# Shaping a nanobody against a Polaromonas acetyltransferase

The starting design was a 122-residue nanobody with no reliably predicted position on its target, a ribosomal protein N-acetylase from an unclassified Polaromonas. Each effect below reflects a model's judgment of the interface, so structures and outcomes alike were computed, not measured.

Target sequence: MDSRSAPSPSFLPPSLRAPEAADYLALGGWVRDADTCLRWAGPKLKYPFKPARLSRLLAEPGANSFVMSRGPAAPALGFGQFWVRDPGVAHLARIILAPTARGQGLGTTLCELLMAEATHAVGASAFTLRVYRDNDPALAIYERLGFAVVPDLSDARVFAMRKQA

Starting nanobody: QWQLVESGGGLVQAGGSLRLSCTASGFTVSDYYTGWYRQTAGNEREWVAFIYLSGDAFYADSVKGRFTISRDNAKNTVYLQMNSLKPEDTAVYYCAAVDPSRYYYYEEPYYWGQGTPVTVSS

Co-folded model of the target and the binder:
Amino acid sequence: MDSRSAPSPSFLPPSLRAPEAADYLALGGWVRDADTCLRWAGPKLKYPFKPARLSRLLAEPGANSFVMSRGPAAPALGFGQFWVRDPGVAHLARIILAPTARGQGLGTTLCELLMAEATHAVGASAFTLRVYRDNDPALAIYERLGFAVVPDLSDARVFAMRKQA
Amino acid sequence: QWQLVESGGGLVQAGGSLRLSCTASGFTVSDYYTGWYRQTAGNEREWVAFIYLSGDAFYADSVKGRFTISRDNAKNTVYLQMNSLKPEDTAVYYCAAVDPSRYYYYEEPYYWGQGTPVTVSS
């Protein structure tokens, strides 16, 4: 049997792809208020924003942006970024799921896929992220994935977390 | 040498159950994304179930609620529990493994087993 062909694109397992214009329009609809925007993207991205401008607003030097979907033509289920802040260390940020994709274990999958991509693309062997202290669902995901709180880098509102690969 | 070997296929009546096994040798199954695919004559292979390193599992809509993928790391084996089988589930079932560092933009390689045939009769 030939072991080298990819499966047909219908009904594929979740995987990463590059974001396209339609994905940024959809992503704009996932962010419904200023507090959500602040918690997701930080203070530099102001709410409200025009969805058509979102790709530029999220473009920072060195940032790598991805959507998660169930096929190359399938709608985005989630979005996330990583970038290198130290040699061998990838920082995960701006992770969000489509509302219809929440509560299905896809948050864990998105983080796992981003870490695998960072390992492949930039040789990352450790990962960091920041998460609000009151975000119990996200904390549970990150602890399950092997992240641990770094107290010295955390502040009153946010845990800094790190995973060694 | 890397191998995936499926077993557990056979003939079963509609409404019945089967458990397929996929045993890996030459590598550690828990380091790879693994899944089950199936193929009928004259058609392309279709995805059935997939399990990630975290243990989270996902299913094609046609099998959701009836099939369960699981992993036993001590036995280096991935299972597909198939319940409430229908004649439409008749196919050759293949186990596959994917290197997580290469599972990007739906790129190769998928490493495949030889397949195990399943026939569901009315």

Residues are numbered sequentially along each chain, not by an antibody scheme. Each round changed the reference, meaning the best design so far.

## Round 1: Glu107 to Gly and Glu108 to Gln

These changes removed two negative charges from the binder's third binding loop, CDR3, where neither glutamate had a dependable contact. Computed binding went down, and the starting design remained the reference. The variant also lacked a settled position, so contacts could not explain the drop.

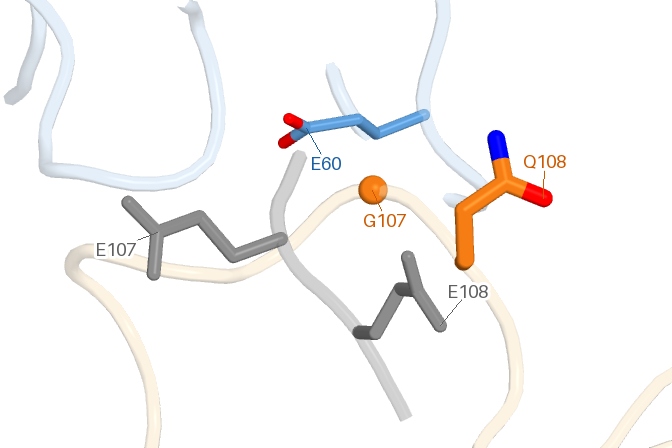
Glu107 to Gly and Glu108 to Gln near target Glu60, with the old binder laid onto the new pose, old side chains gray, new ones orange and target residues blue. Here and below, any dashes link polar atoms that lie close in one sampled model; the text goes by what most predictions agree on, which may be fewer bonds.

## Round 2: Tyr33 to Arg and Tyr110 to Asp

Two binder tyrosines without established partners, Tyr33 in CDR1 and Tyr110 in CDR3, became charged residues. The pair lowered computed binding and was dropped. Placement remained too uncertain to suggest why.

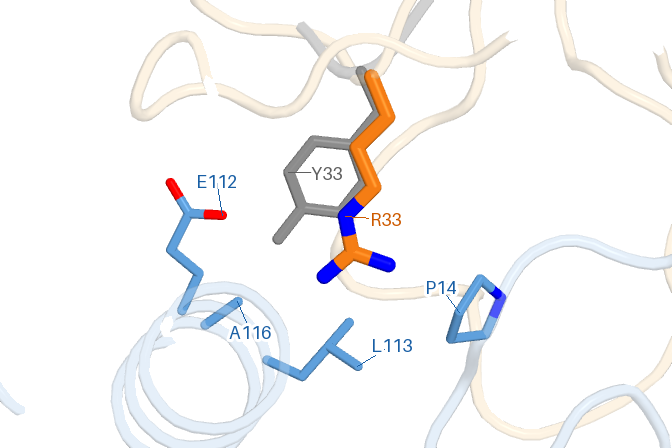
Tyr33 to Arg, shown with target Pro14, Glu112, Leu113 and Ala116.

## Round 3: Tyr103 to Phe

Binder Tyr103, in CDR3 and likewise without a reliable contact, lost its hydroxyl group. Computed binding went up, making this the new reference.

The nanobody now had a defined position, with Phe103 against target Pro13, Ser15 and Leu113. This largely nonpolar patch probably suited a plain ring better than one bearing a hydroxyl, which is costly to bury without a hydrogen-bond partner.

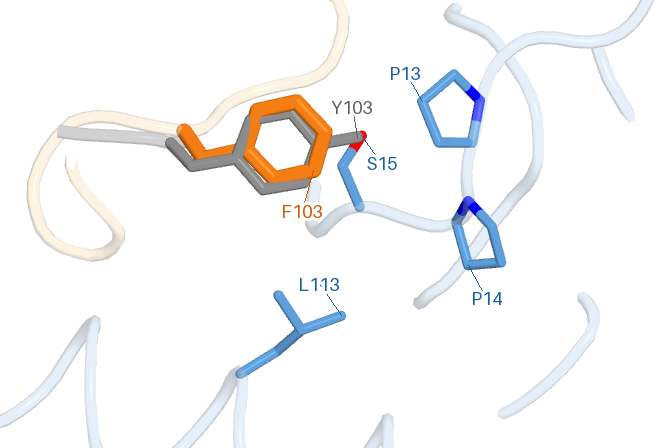
Tyr103 to Phe among target Pro13, Pro14, Ser15 and Leu113.

## Round 4: Tyr33 to Val and Ser101 to Arg

Binder Tyr33 lay against Glu112 and Leu113 on a target helix, while Ser101 in CDR3 touched target His120 farther along. With both replaced, computed binding fell sharply, and the reference stood.

The variant could no longer be placed reliably. Valine may have been too short to reach the helix, or arginine too bulky, but this round alone could not separate them.

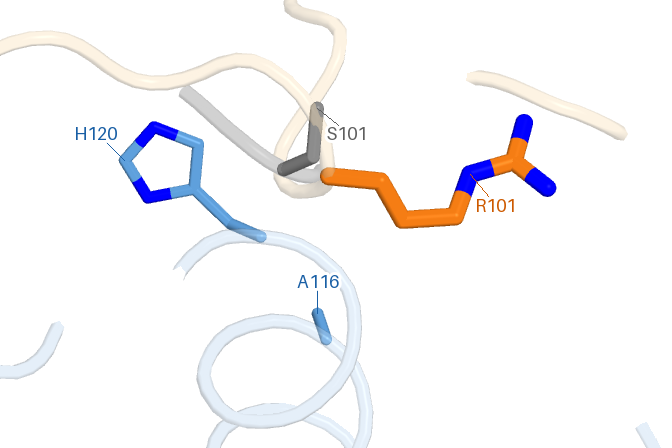
Ser101 to Arg near target Ala116 and His120, with the variant laid onto the earlier design's pose.

## Round 5: Phe103 to Ser and Tyr104 to Phe

In the reference, binder Phe103 met target Pro13, Ser15 and Leu113, and its neighbor Tyr104 rested on target Glu117. Changing both sent computed binding far down, so neither change was kept.

The defined position was lost again. A small, polar serine probably could not replace the ring at 103, consistent with round 3, although the change at 104 may have contributed.

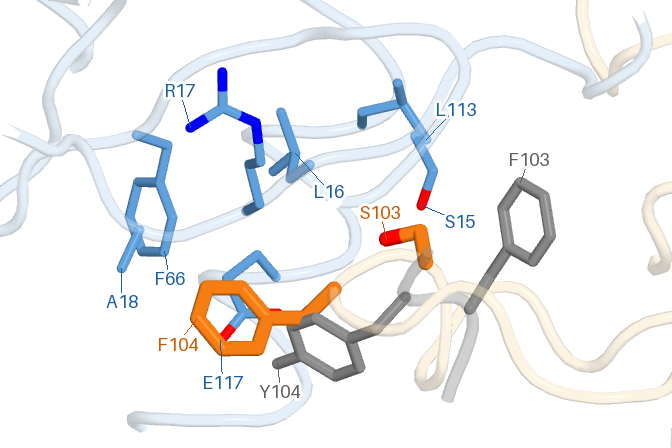
Phe103 to Ser and Tyr104 to Phe, with target residues including Ser15, Leu113 and Glu117.

## Round 6: Ser101 to Arg

Binder Ser101, which touched target His120, was now changed alone. Computed binding stayed about level, and the reference kept its serine.

Arg101 reached target Thr119 as well as His120, without evident benefit. Because arginine was tolerated, the loss in round 4 probably came from putting valine in place of Tyr33.

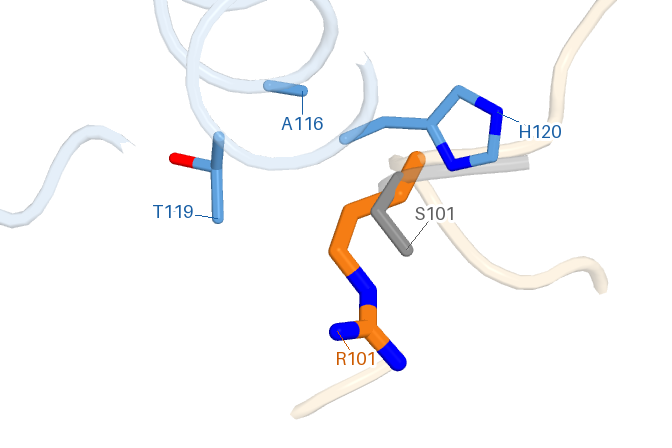
Ser101 to Arg beside target Ala116, Thr119 and His120.

## Round 7: Asp56 to Asn and Tyr104 to Gly

Binder Asp56 in CDR2 formed a salt bridge with target Arg144, and binder Tyr104 leaned on target Glu117. Computed binding rose when both were changed, and the pair was carried forward.

The nanobody shifted. Asn56 hydrogen-bonded to the target's Gly105 backbone and to Thr109, and lay against Thr108. Gly104 had no lasting contact, but binder Tyr105 gained hydrogen bonds to target Glu117 and His120, also resting against the latter. Binder Leu53 lost its packing against target Glu112. A neutral amide may have suited the polar groups near the helix's start, and glycine may have let CDR3 rearrange, but neither change was tested alone.

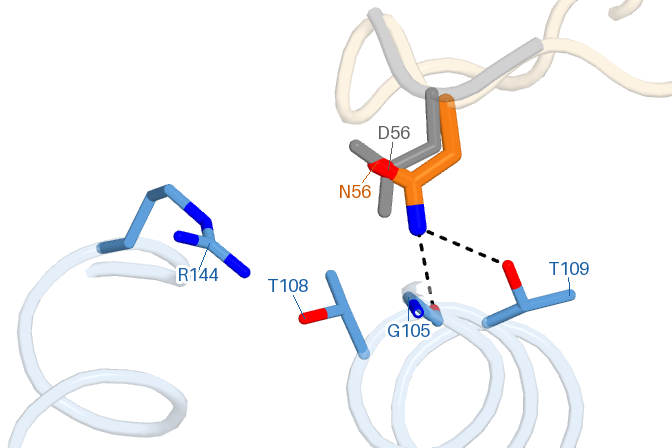
Asp56 to Asn with target Gly105, Thr108, Thr109 and Arg144.

## Round 8: Ser54 to Gly and Tyr105 to Phe

Binder Ser54 in CDR2 hydrogen-bonded to target Glu112 through both backbone and side chain, while binder Tyr105 bonded to target Glu117 and His120. Removing both hydroxyls brought a steep drop in computed binding, and the variant was set aside.

No dependable placement remained. Lost hydrogen bonds at either site could have been responsible, and glycine might also have loosened CDR2.

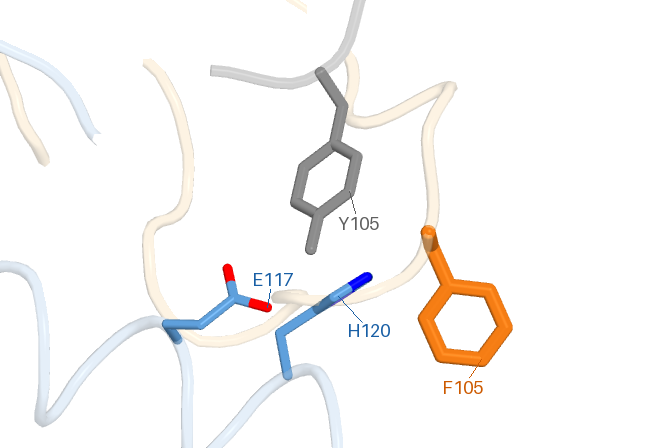
Tyr105 to Phe near target Glu117 and His120, with the variant overlaid on the earlier design's pose.

## Round 9: Tyr52 to Val and Tyr105 to His

Binder Tyr52 in CDR2 spanned two parts of the target, hydrogen-bonding to the Pro14 backbone while lying against Thr109 and Glu112. Binder Tyr105 still engaged target Glu117 and His120. Computed binding went down heavily with the two changes, leaving the reference in place.

This variant also had no clear position. Valine offers neither tyrosine's reach nor its hydroxyl, which is a plausible cause, though histidine at 105 could have shared the blame.

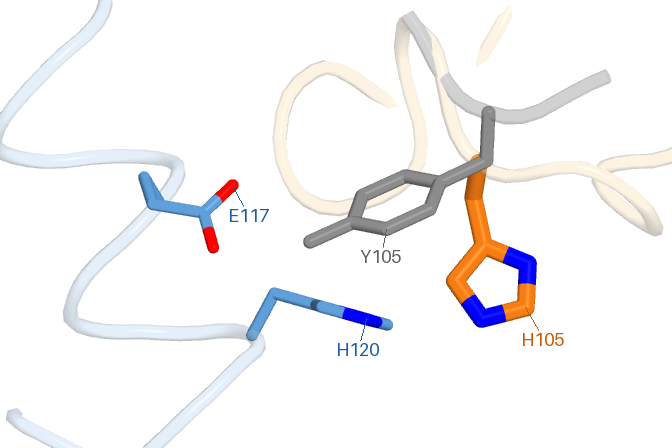
Tyr105 to His near target Glu117 and His120, with the variant overlaid on the earlier design's pose.

## Round 10: Asp31 to Thr and Tyr105 to Phe

Binder Asp31 in CDR1 had no consistent target partner, whereas Tyr105 held its hydrogen bonds to target Glu117 and His120. Together, the changes raised computed binding and gave a new reference.

Thr31 made no lasting contact either. Phe105 settled against target Leu16, Arg17, Phe66 and Glu117, suggesting that ring packing could stand in for the hydrogen bonds. The gain belonged to the pair, but it made Ser54 to Gly the likelier culprit in round 8.

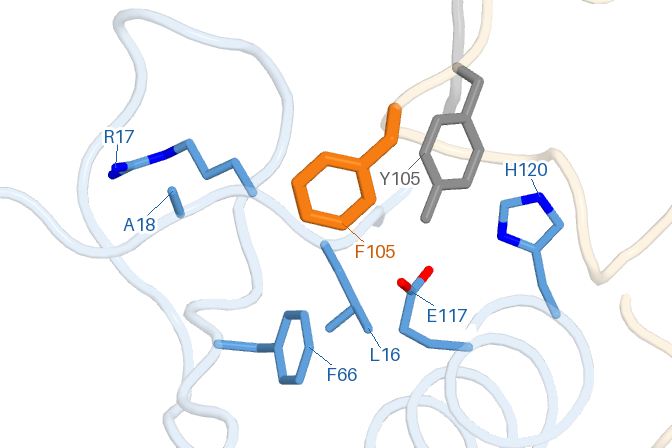
Tyr105 to Phe with target Leu16, Arg17, Ala18, Phe66, Glu117 and His120.

## Round 11: Pro109 to Asp

Binder Pro109 sat in CDR3 without a persistent target contact. With aspartate there, computed binding climbed, and the change was kept.

Asp109 found no regular partner, but binder Phe105 traded target Leu16, Phe66 and Glu117 for Leu12, Ser15 and Ser69. Removing proline's backbone constraint may have let the loop present that ring differently.

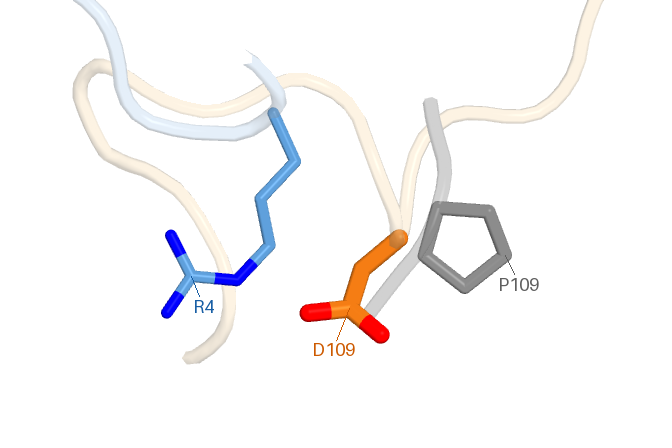
Pro109 to Asp, shown with target Arg4.

## Round 12: Tyr106 to Phe

Binder Tyr106 in CDR3 only grazed target Pro72. Taking away its hydroxyl left computed binding essentially unchanged, so tyrosine stayed. Phe106 had no sustained contact, suggesting that this hydroxyl mattered little at the edge of the interface.

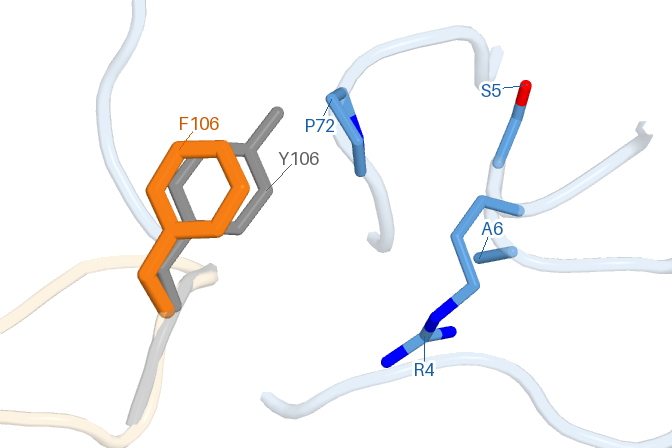
Tyr106 to Phe with target Arg4, Ser5, Ala6 and Pro72.

## Round 13: Val29 to Leu and Ser101 to Arg

Binder Val29 in CDR1 had no stable target contact, and Ser101 still touched target His120. Computed binding went up, and both changes entered the reference.

Leu29 gained no regular partner. Arg101 lay against target Thr119 and His120, now with a backbone hydrogen bond to His120. Since the same arginine made little difference in round 6, the gain could have reflected the since-altered CDR3, an indirect effect of Leu29, or both.

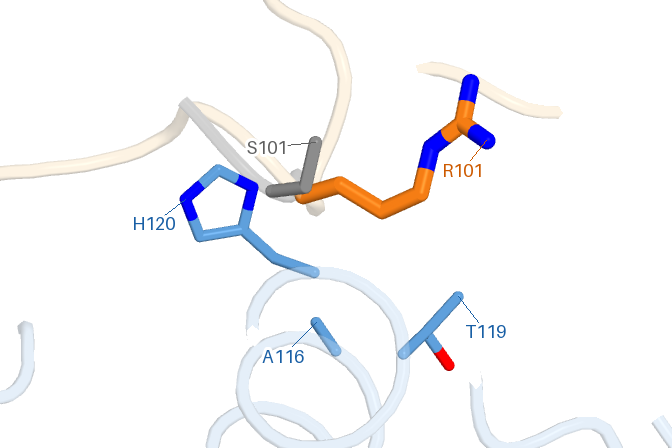
Ser101 to Arg alongside target Ala116, Thr119 and His120.

## Round 14: Tyr33 to Arg

Binder Tyr33, resting on target Leu113, was this time changed by itself. Computed binding dropped a long way, and tyrosine was retained.

Arg33 still touched Leu113 and added a hydrogen bond to target Ser15, while binder Phe103 gained contacts along that strand. However, binder Tyr52, Asn56 and Arg101 lost their packing against target Leu113, Thr108 and Thr119, respectively. A flexible, charged side chain probably supported the fit along the helix less well than a broad ring, in keeping with rounds 2 and 4.

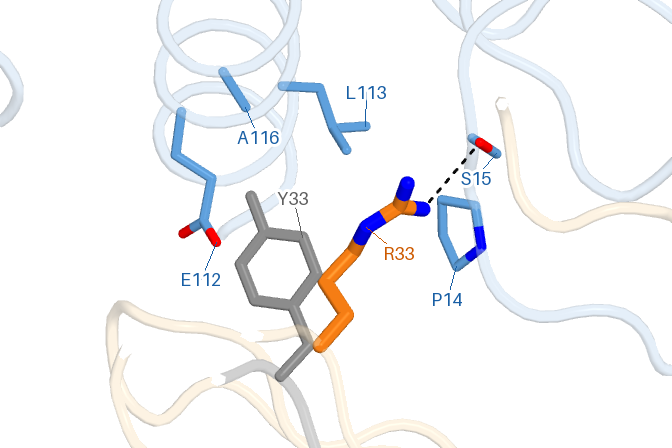
Tyr33 to Arg among target Pro14, Ser15, Glu112, Leu113 and Ala116.

## Round 15: Phe50 to Leu

Binder Phe50 in CDR2 sat against target Pro13. Computed binding held roughly steady with leucine, and the reference was unchanged. Leu50 kept the Pro13 contact, although binder Tyr52 lost touch with target Leu113. Either nonpolar side chain seemed adequate here.

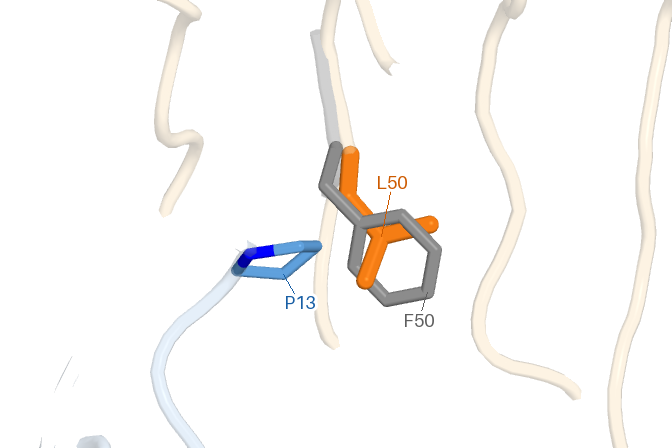
Phe50 to Leu beside target Pro13.

## The final design

The best design was the reference from round 13, with computed binding far above the start and a confidently predicted interface. It carried Val29 to Leu, Asp31 to Thr, Asp56 to Asn, Ser101 to Arg, Tyr103 to Phe, Tyr104 to Gly, Tyr105 to Phe and Pro109 to Asp.

Final nanobody: QWQLVESGGGLVQAGGSLRLSCTASGFTLSTYYTGWYRQTAGNEREWVAFIYLSGNAFYADSVKGRFTISRDNAKNTVYLQMNSLKPEDTAVYYCAAVDPRRFGFYEEDYYWGQGTPVTVSS

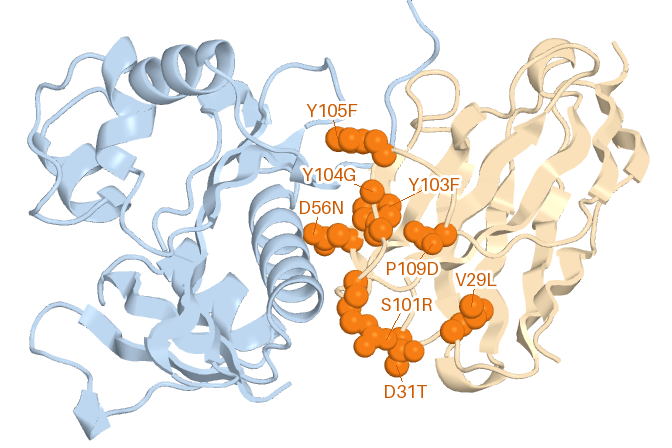
The whole final complex, with the target pale blue, the binder pale orange and side chains that differ from the start as orange spheres.

## What this target wants from a binder

The predictions favored aromatic packing across the target's N-terminal stretch and the neighboring helix. Binder Tyr33 and Phe103 shared target Leu113, and binder Tyr52 linked that helix to the target's Pro14 backbone. Binder Phe105 covered target Leu12, Ser15, Arg17 and Ser69 through Pro72. The binder's framework Trp47 met target Phe11 through Pro13, and its Phe58 met Pro14, Leu106 and Thr109, though neither was varied. Binder position 50 accepted phenylalanine or leucine.

Beside the rings, the favored design used small, neutral polar side chains. Binder Ser54 and the Leu53 backbone hydrogen-bonded to target Glu112, while binder Asn56 bonded to target Gly105, Thr109 and Arg144. Toward the helix's far end, serine or arginine at binder position 101 could meet target His120. Glycine at 104 and aspartate at 109 may have helped CDR3 settle.

The predictions argued against arginine at binder position 33, and probably valine too. They also cautioned against shrinking Tyr52, Ser54 or Phe103, although each of those losses came alongside a second change.